User: The surface this nanobody covers on bacterial small ribosomal subunit protein uS19 is a partly hydrophobic sheet bordered by helices and loops.

The target sequence: MAEKEIFVEPKLLKRITNMNEKGEKFLIKTWSRRSSVIQEMVGHTIAVYNGRIHVPVYVTRDMTGHKLGEFAPTRTFRGHGSKSKERSKAQK

The starting nanobody: QLQLVESGGGLVQAGGSMRLSCAASGTIENALTGWHRQAPGKQRELVARIQYRFPYYDDSVKGRFTISRDNTKNTVYLQMNSLKVEDTAVYYCAALYADEEEEDELKEYWGQGTQVTVSS

The predicted pose of the binder on its target:
């Protein structure tokens, strides 16, 4: 089992590294859902694309080894059993 | 535009407990929500954040504070136990959320703050 193969998109890694050198924690946008969370990312807020929006993820130590996309799920869809009432309040 | 309203602050004795609430005017399900605090003469600092079921706590409050939220009420909570004088600050609720119309633009929303004062 080839566990521990770590991929981080090079541009994302460069931004994280530069920010760490400067002590900066600006918001980082990424489309790279398959990038692994690495130690250098801990404490950063990374907004990860979920197919529609960039979901902000505050990276914690417990997230290392997982992929960024695991923390940016798609919008929750309520099932067909949930139905809003069409009747609004009556006008008086 | 998301509005955040904090409540639950006040005066409390050292060692006591207090629960802060932050009611949002819209859904916070996909938002990064949390609490920051600013003590007199200090910069605002992160206290705790939560996104979905993934909480984070600053080391100064870990084990004493618990962040949670209720998505059906669009409300974020901060349970503060074993309060210390150094926890005295204005506590701010914050939410970071992607604007659907400008998907490359993340917007940060802040409440007006609630004072927490811990007396020794």
């Amino acid at each position: 089992m080839a566990e521990k193969e770590i991929f981080v998109e090079p541009k994302l890694l460069k931004r994280i590294t530069n920010m760490n050198e400067k002590g900066e924690k600006f918001l980082i946008k990424t489309w790279s859902r398959r990038s692994s969370v690495i130690q250098e990312m801990v404490g950063h807020t990374i907004a990860v694309y979920n197919g529609r929006i960039h979901v902000p993820v505050y990276v914690t130590r417990d997230m290392t080894g997982h992929k960024l996309g695991e923390f940016a799920p798609t919008r929750t869809f309520r099932g067909h059993g949930s139905k809003s009432k069409e009747r609004s309040k009556a006008q008086k | 535009q998301l509005q955040l309203v904090e409540s639950g602050g006040g005066l409390v004795q050292a060692g006591g407990s207090m629960r802060l609430s932050c009611a949002a005017s819209g859904t916070i399900e996909n938002a990064l929500t949390g609490w920051h605090r600013q003590a007199p003469g200090k910069q605002r600092e992160l206290v705790a954040r939560i996104q979905y079921r993934f909480p984070y706590y600053d080391d100064s409050v870990k084990g004493r504070f618990t962040i949670s939220r209720d998505n059906t009420k669009n409300t974020v909570y901060l349970q503060m136990n074993s309060l210390k004088v150094e926890d005295t600050a204005v506590y701010y609720c914050a939410a970071l959320y992607a604007d659907e119309e400008e998907e490359d633009e993340l917007k940060e929303y802040w409440g007006q703050g609630t004072q927490v004062t811990v007396s020794s």

How do they meet?

Reply: The structures and binding effects described here are plausible, but they are computed predictions, not measurements. Numbering runs sequentially along each chain, with no antibody scheme. Binder L32 and L106 rest on the sheet around target P56, CDR2 reaches target M63 and F71, and CDR3 extends to target K29 and R52.

User: What do the binder substitutions Y52A and E100R do?

Reply: They are expected to reduce affinity, and no reliable pose emerges. Alanine removes a ring that lay against target V55 and P73, while arginine reverses the charge that paired with target R52. Either could be responsible.

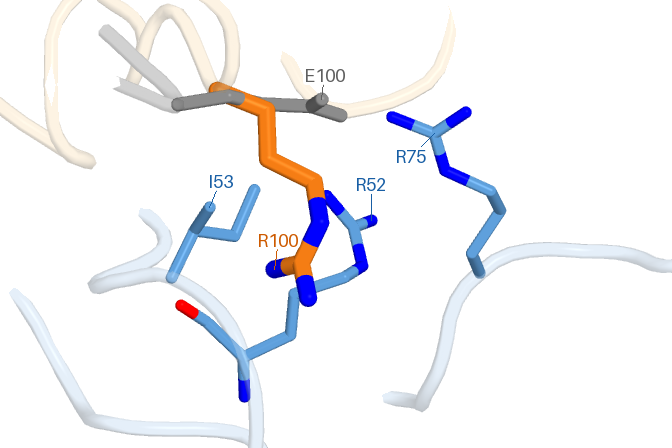
E100R overlaid on the earlier pose, with the old side chain gray, the new one orange, and target R52, I53 and R75 blue. These views use one predicted model apiece and draw its polar contacts as dashes; some don't hold up in repeat predictions, and the text doesn't count them.

User: And R49E with Y97R?

Reply: The calculation strongly disfavors this design, leaving its placement uncertain. Binder R49 leaned on target Y58, whereas Y97 had no steady partner. Losing arginine's long side chain beside the target ring may matter, though that substitution is not isolated.

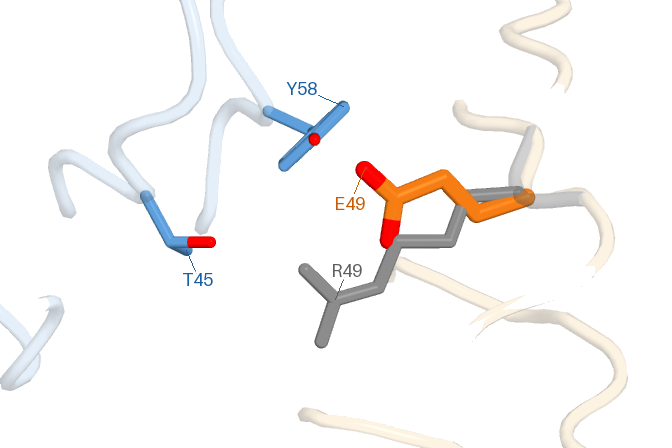
R49E overlaid on the earlier pose, beside target T45 and Y58.

User: What about L32V, Y52R and L96Y?

Reply: They are predicted to diminish binding. The shorter binder V32 keeps target P56 but loses Y58, binder R52 trades target V55 for F71, and binder Y96 only grazes target P56. The pose shifts, and binder E100 loses its salt bridge.

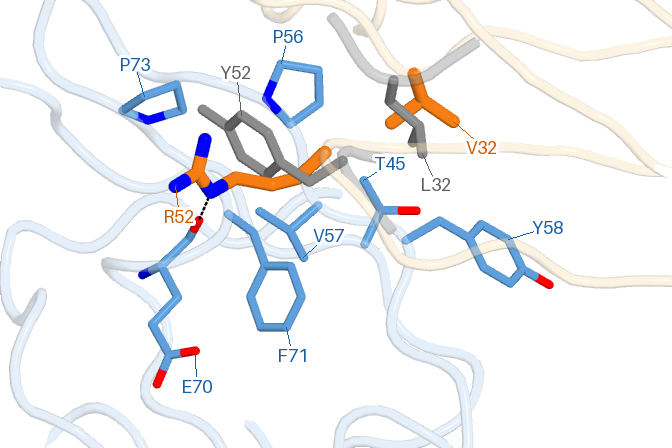
Y52R and L32V, with target P56, Y58, F71 and P73.

User: How does L32N with E100Y fare?

Reply: It is predicted to be highly deleterious, with no dependable pose. Asparagine puts a polar group where leucine covered target P56 and Y58, and tyrosine removes the charge facing target R52. Both plausibly contribute.

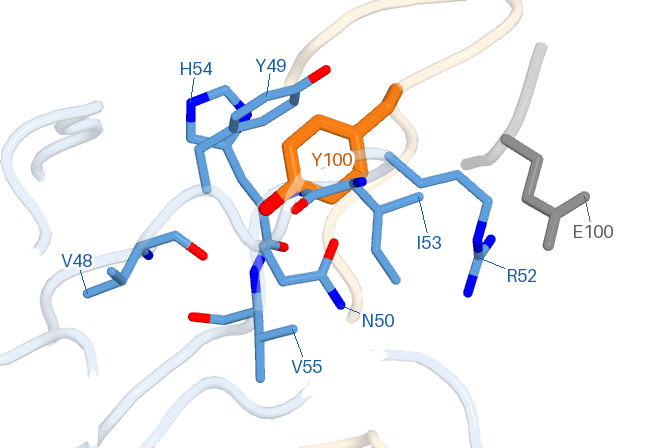
E100Y overlaid on the earlier pose, near target R52, I53 and H54.

User: And E29N alone?

Reply: It is expected to reduce affinity. This CDR1 glutamate only brushed target T76, and asparagine finds no steady partner, so the contacts explain little.

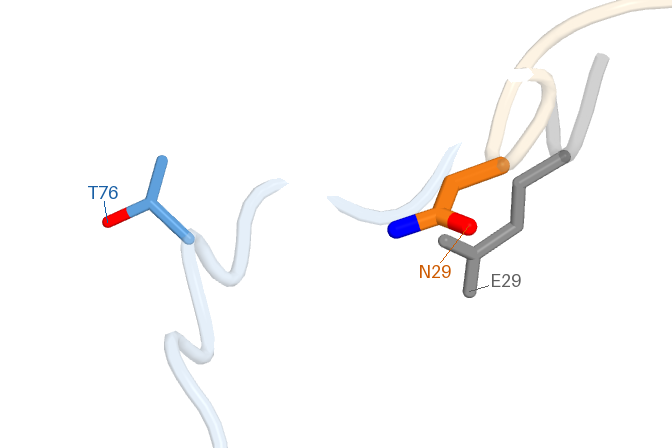
E29N, with target T76.

User: What happens with Y97F?

Reply: The calculation favors it, and it becomes the running best. Without the hydroxyl, this CDR3 ring just reaches target P56, and the pose shifts. Binder N30 gains target V55, binder A98 moves from target I53 to H54, and binder D99 makes a backbone hydrogen bond to target K29. The benefit probably comes from this resettling, despite the loss of binder L96's packing and E100's salt bridge.

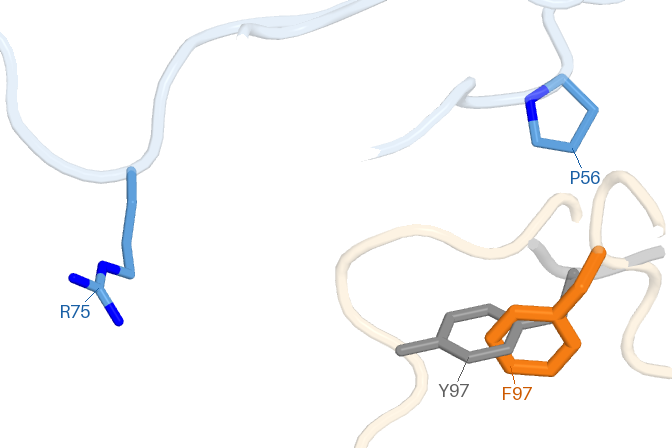
Y97F, with target P56 and R75.

User: Building on that, what of N30L, Y56M and F97L?

Reply: They are predicted to diminish binding sharply, and no pose is trustworthy. Binder N30 sat against target I53 and V55, and binder Y56 against target Y58 and T60. Replacing two aromatic rings while making position 30 nonpolar may undo the fit.

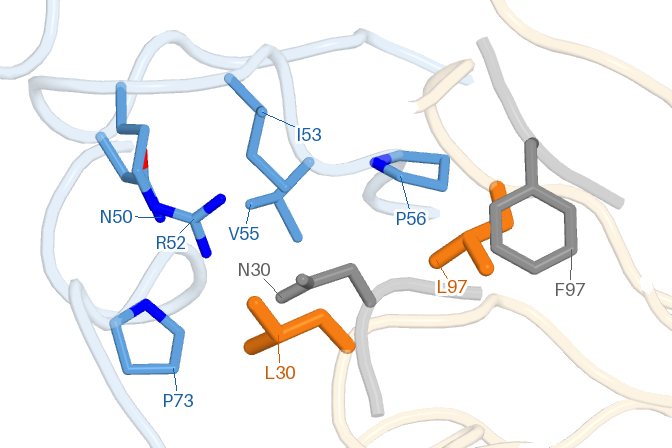
N30L and F97L, with target I53, V55 and P56.

User: And Y56L, A98S and E102Q?

Reply: This design is strongly disfavored by the calculation and has no settled pose. Binder position 56 again loses its ring, a shared suspect. However, serine also adds polarity where alanine met target H54, and glutamine removes a negative charge near target K29.

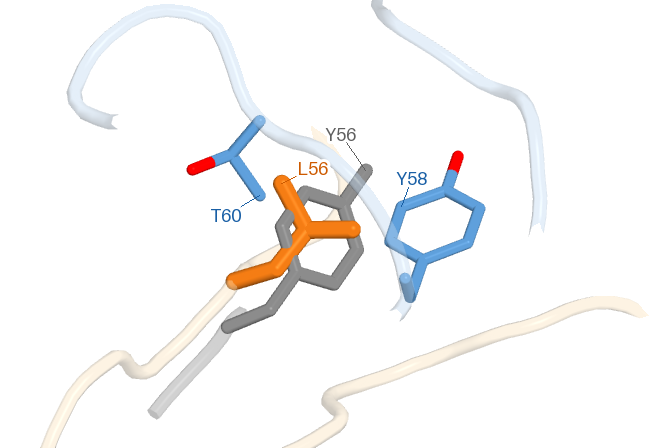
Y56L, with target Y58 and T60.

User: What do F54M, E100L and L106M do?

Reply: They are expected to reduce affinity greatly. In the running best, binder E100 hydrogen-bonds to target H54 and its backbone, which leucine's side chain cannot do. Binder M54 keeps target M63 and F71, while binder M106 exchanges target P56 for T45. The lost hydrogen bonds may be only part of the cost.

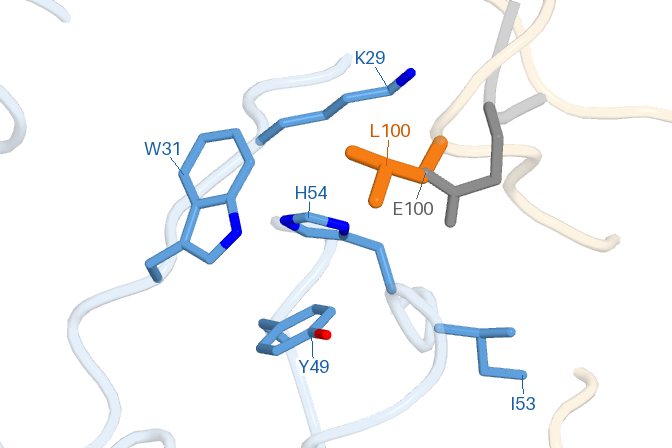
E100L, with target K29, I53 and H54.

User: How about Q51T, F54W and D104E?

Reply: Together they are predicted to boost binding substantially, and all are carried forward. Binder E104 forms a salt bridge with target R15, lies against target F26 and pairs backbones with target L27, which aspartate scarcely reached. Its extra methylene plausibly supplies the reach.

In CDR2, T51 hydrogen-bonds to the backbone of target P56 instead of Y58, and binder W54 rests on target F71. Binder E100 loses its bonds to target H54, so these appear dispensable here. No single substitution can claim the gain.

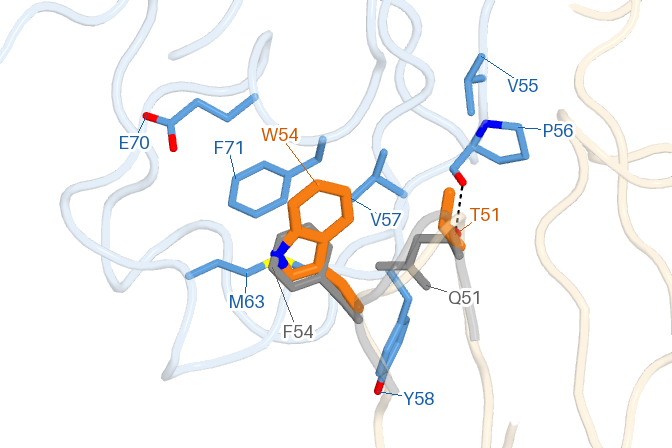
Q51T and F54W, with target P56, Y58, M63 and F71.

User: What about E29Y, W54Y and E103Y?

Reply: They are predicted to be roughly neutral, so the running best stands. Binder Y54 adds a hydrogen bond to the backbone of target E70, and binder Y103 settles against target K29. Meanwhile, hydrogen bonds to target T76 and K29 disappear, along with packing against target F26. Gains and losses may cancel.

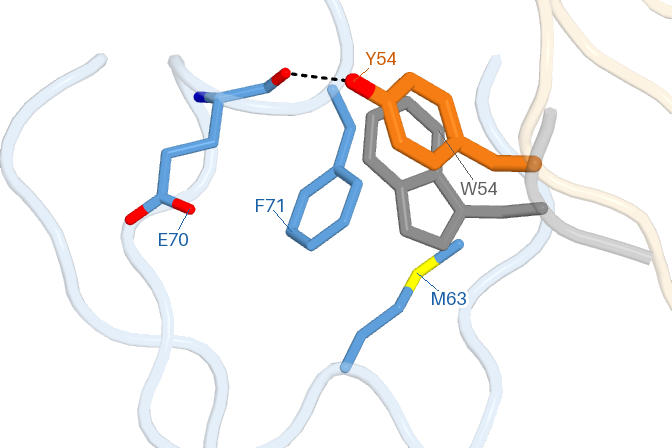
W54Y, with target M63, E70 and F71.

User: And L32Y with E102D?

Reply: The pair is predicted to be severely deleterious, yielding no credible pose. Tyrosine may be too bulky for leucine's place on target P56 and Y58. The shorter aspartate could also disturb the loop where binder E102 made a backbone hydrogen bond to target K29.

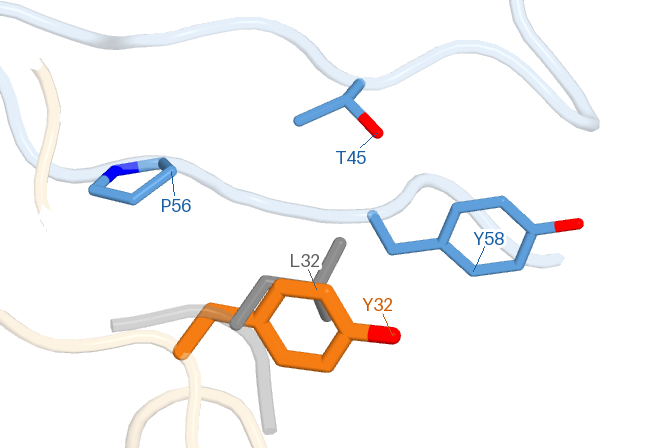
L32Y, with target T45, P56 and Y58.

User: What comes of T51Q, W54Y and A98F?

Reply: The calculation disfavors them. Binder Q51 bonds to the backbone of target Y58 again, binder Y54 keeps target F71, and binder F98 spreads across target L27, K29, A47 and H54. Yet binder D99 and E102 lose their backbone hydrogen bonds to target K29, suggesting that the larger ring displaces CDR3.

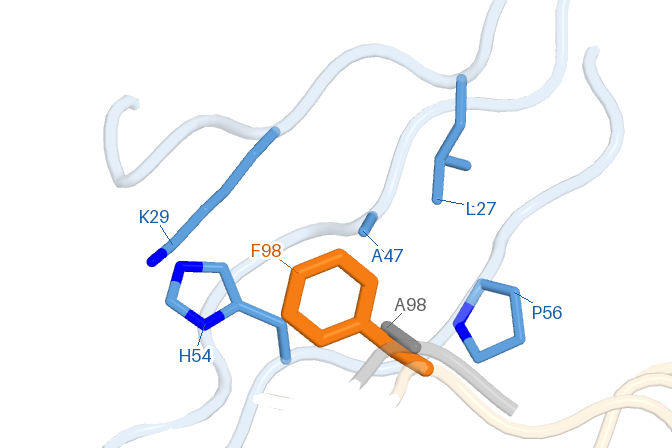
A98F, with target L27, K29, A47 and H54.

User: How do T51N, Y52N and F97Y fare?

Reply: They are expected to reduce affinity. Binder position 51 moves its hydrogen bond from target P56 to Y58, and binder E104 loses its backbone pairing with target L27. Binder N52 still meets target P73. Binder Y97 changes no contact of its own, but restores a hydroxyl whose removal was favored earlier.

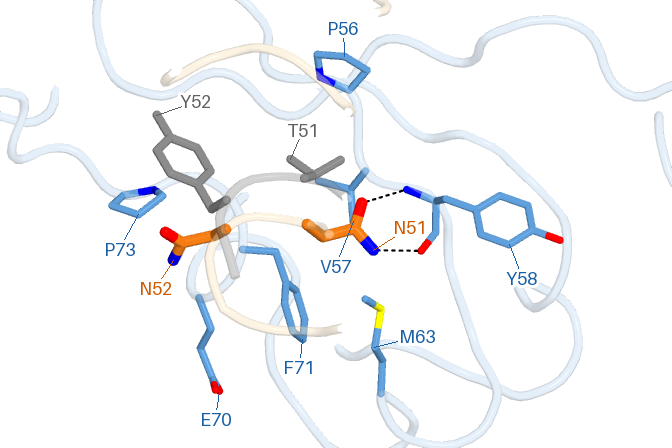
T51N and Y52N, with target P56, V57, Y58 and P73.

User: And Y56H with K107I?

Reply: This design is expected to enhance affinity and becomes the running best. Histidine keeps a flat ring against target Y58 and T60, while binder position 107 has no steady contact before or after. The effect may be indirect: binder N30 gains a hydrogen bond to target N50, and binder E100 regains target I53 and the backbone of target H54.

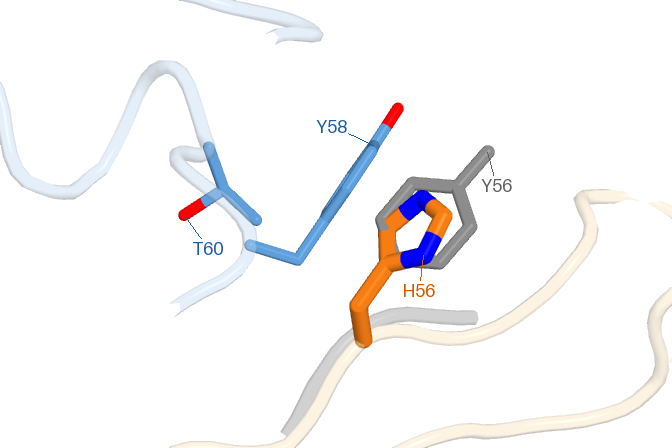
Y56H, with target Y58 and T60.

User: What do W54E and E100G do?

Reply: They are predicted to diminish binding markedly. Binder E54 still touches the hydrophobic target M63 and F71, but brings negative charge close to target D62, probably repelling it. Glycine gives up the hold on target I53 and H54. The pose shifts, breaking binder E104's backbone pairing.

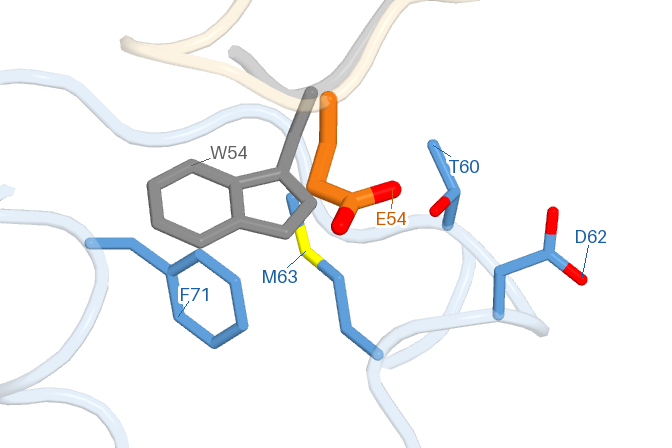
W54E, with the old binder overlaid on the new pose, near target D62, M63 and F71.

User: Which design is best overall?

Reply: The one carrying Q51T, F54W, Y56H, Y97F, D104E and K107I, which the calculation strongly favors over the start, with a confidently modelled interface.

Its sequence: QLQLVESGGGLVQAGGSMRLSCAASGTIENALTGWHRQAPGKQRELVARITYRWPHYDDSVKGRFTISRDNTKNTVYLQMNSLKVEDTAVYYCAALFADEEEEEELIEYWGQGTQVTVSS

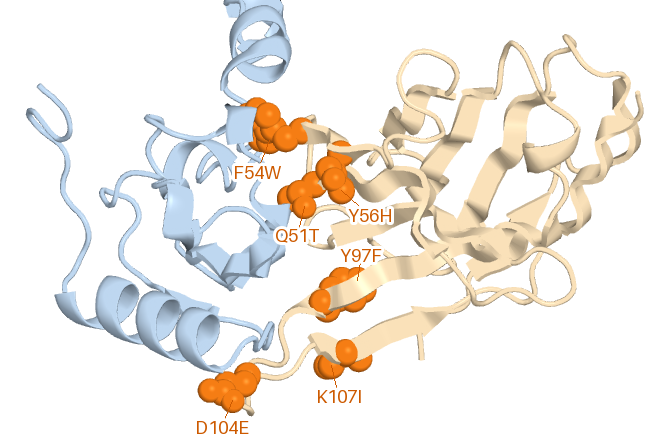
The final complex, with the target pale blue, the binder pale orange and the substituted side chains as orange spheres.

User: What does this target want from a binder?

Reply: The predictions favor a hydrophobic center with polar anchors around it, though most evidence comes from combined substitutions. Leucines at binder 32 and 106 cover target P56. In CDR2, threonine at 51 bonds to the target backbone, and rings at binder 52, 54 and 56 meet target P73, F71 and Y58, respectively.

In CDR3, they favor phenylalanine at 97, a small alanine at 98, and glutamates at 100 and 104 to reach target H54 and R15, with backbone hydrogen bonds to target L27 and K29 preserved.

They disfavor designs that shrink, enlarge or add polarity to binder L32, strip the ring from binder 56, replace binder E100, or put an acid at binder 49 or 54.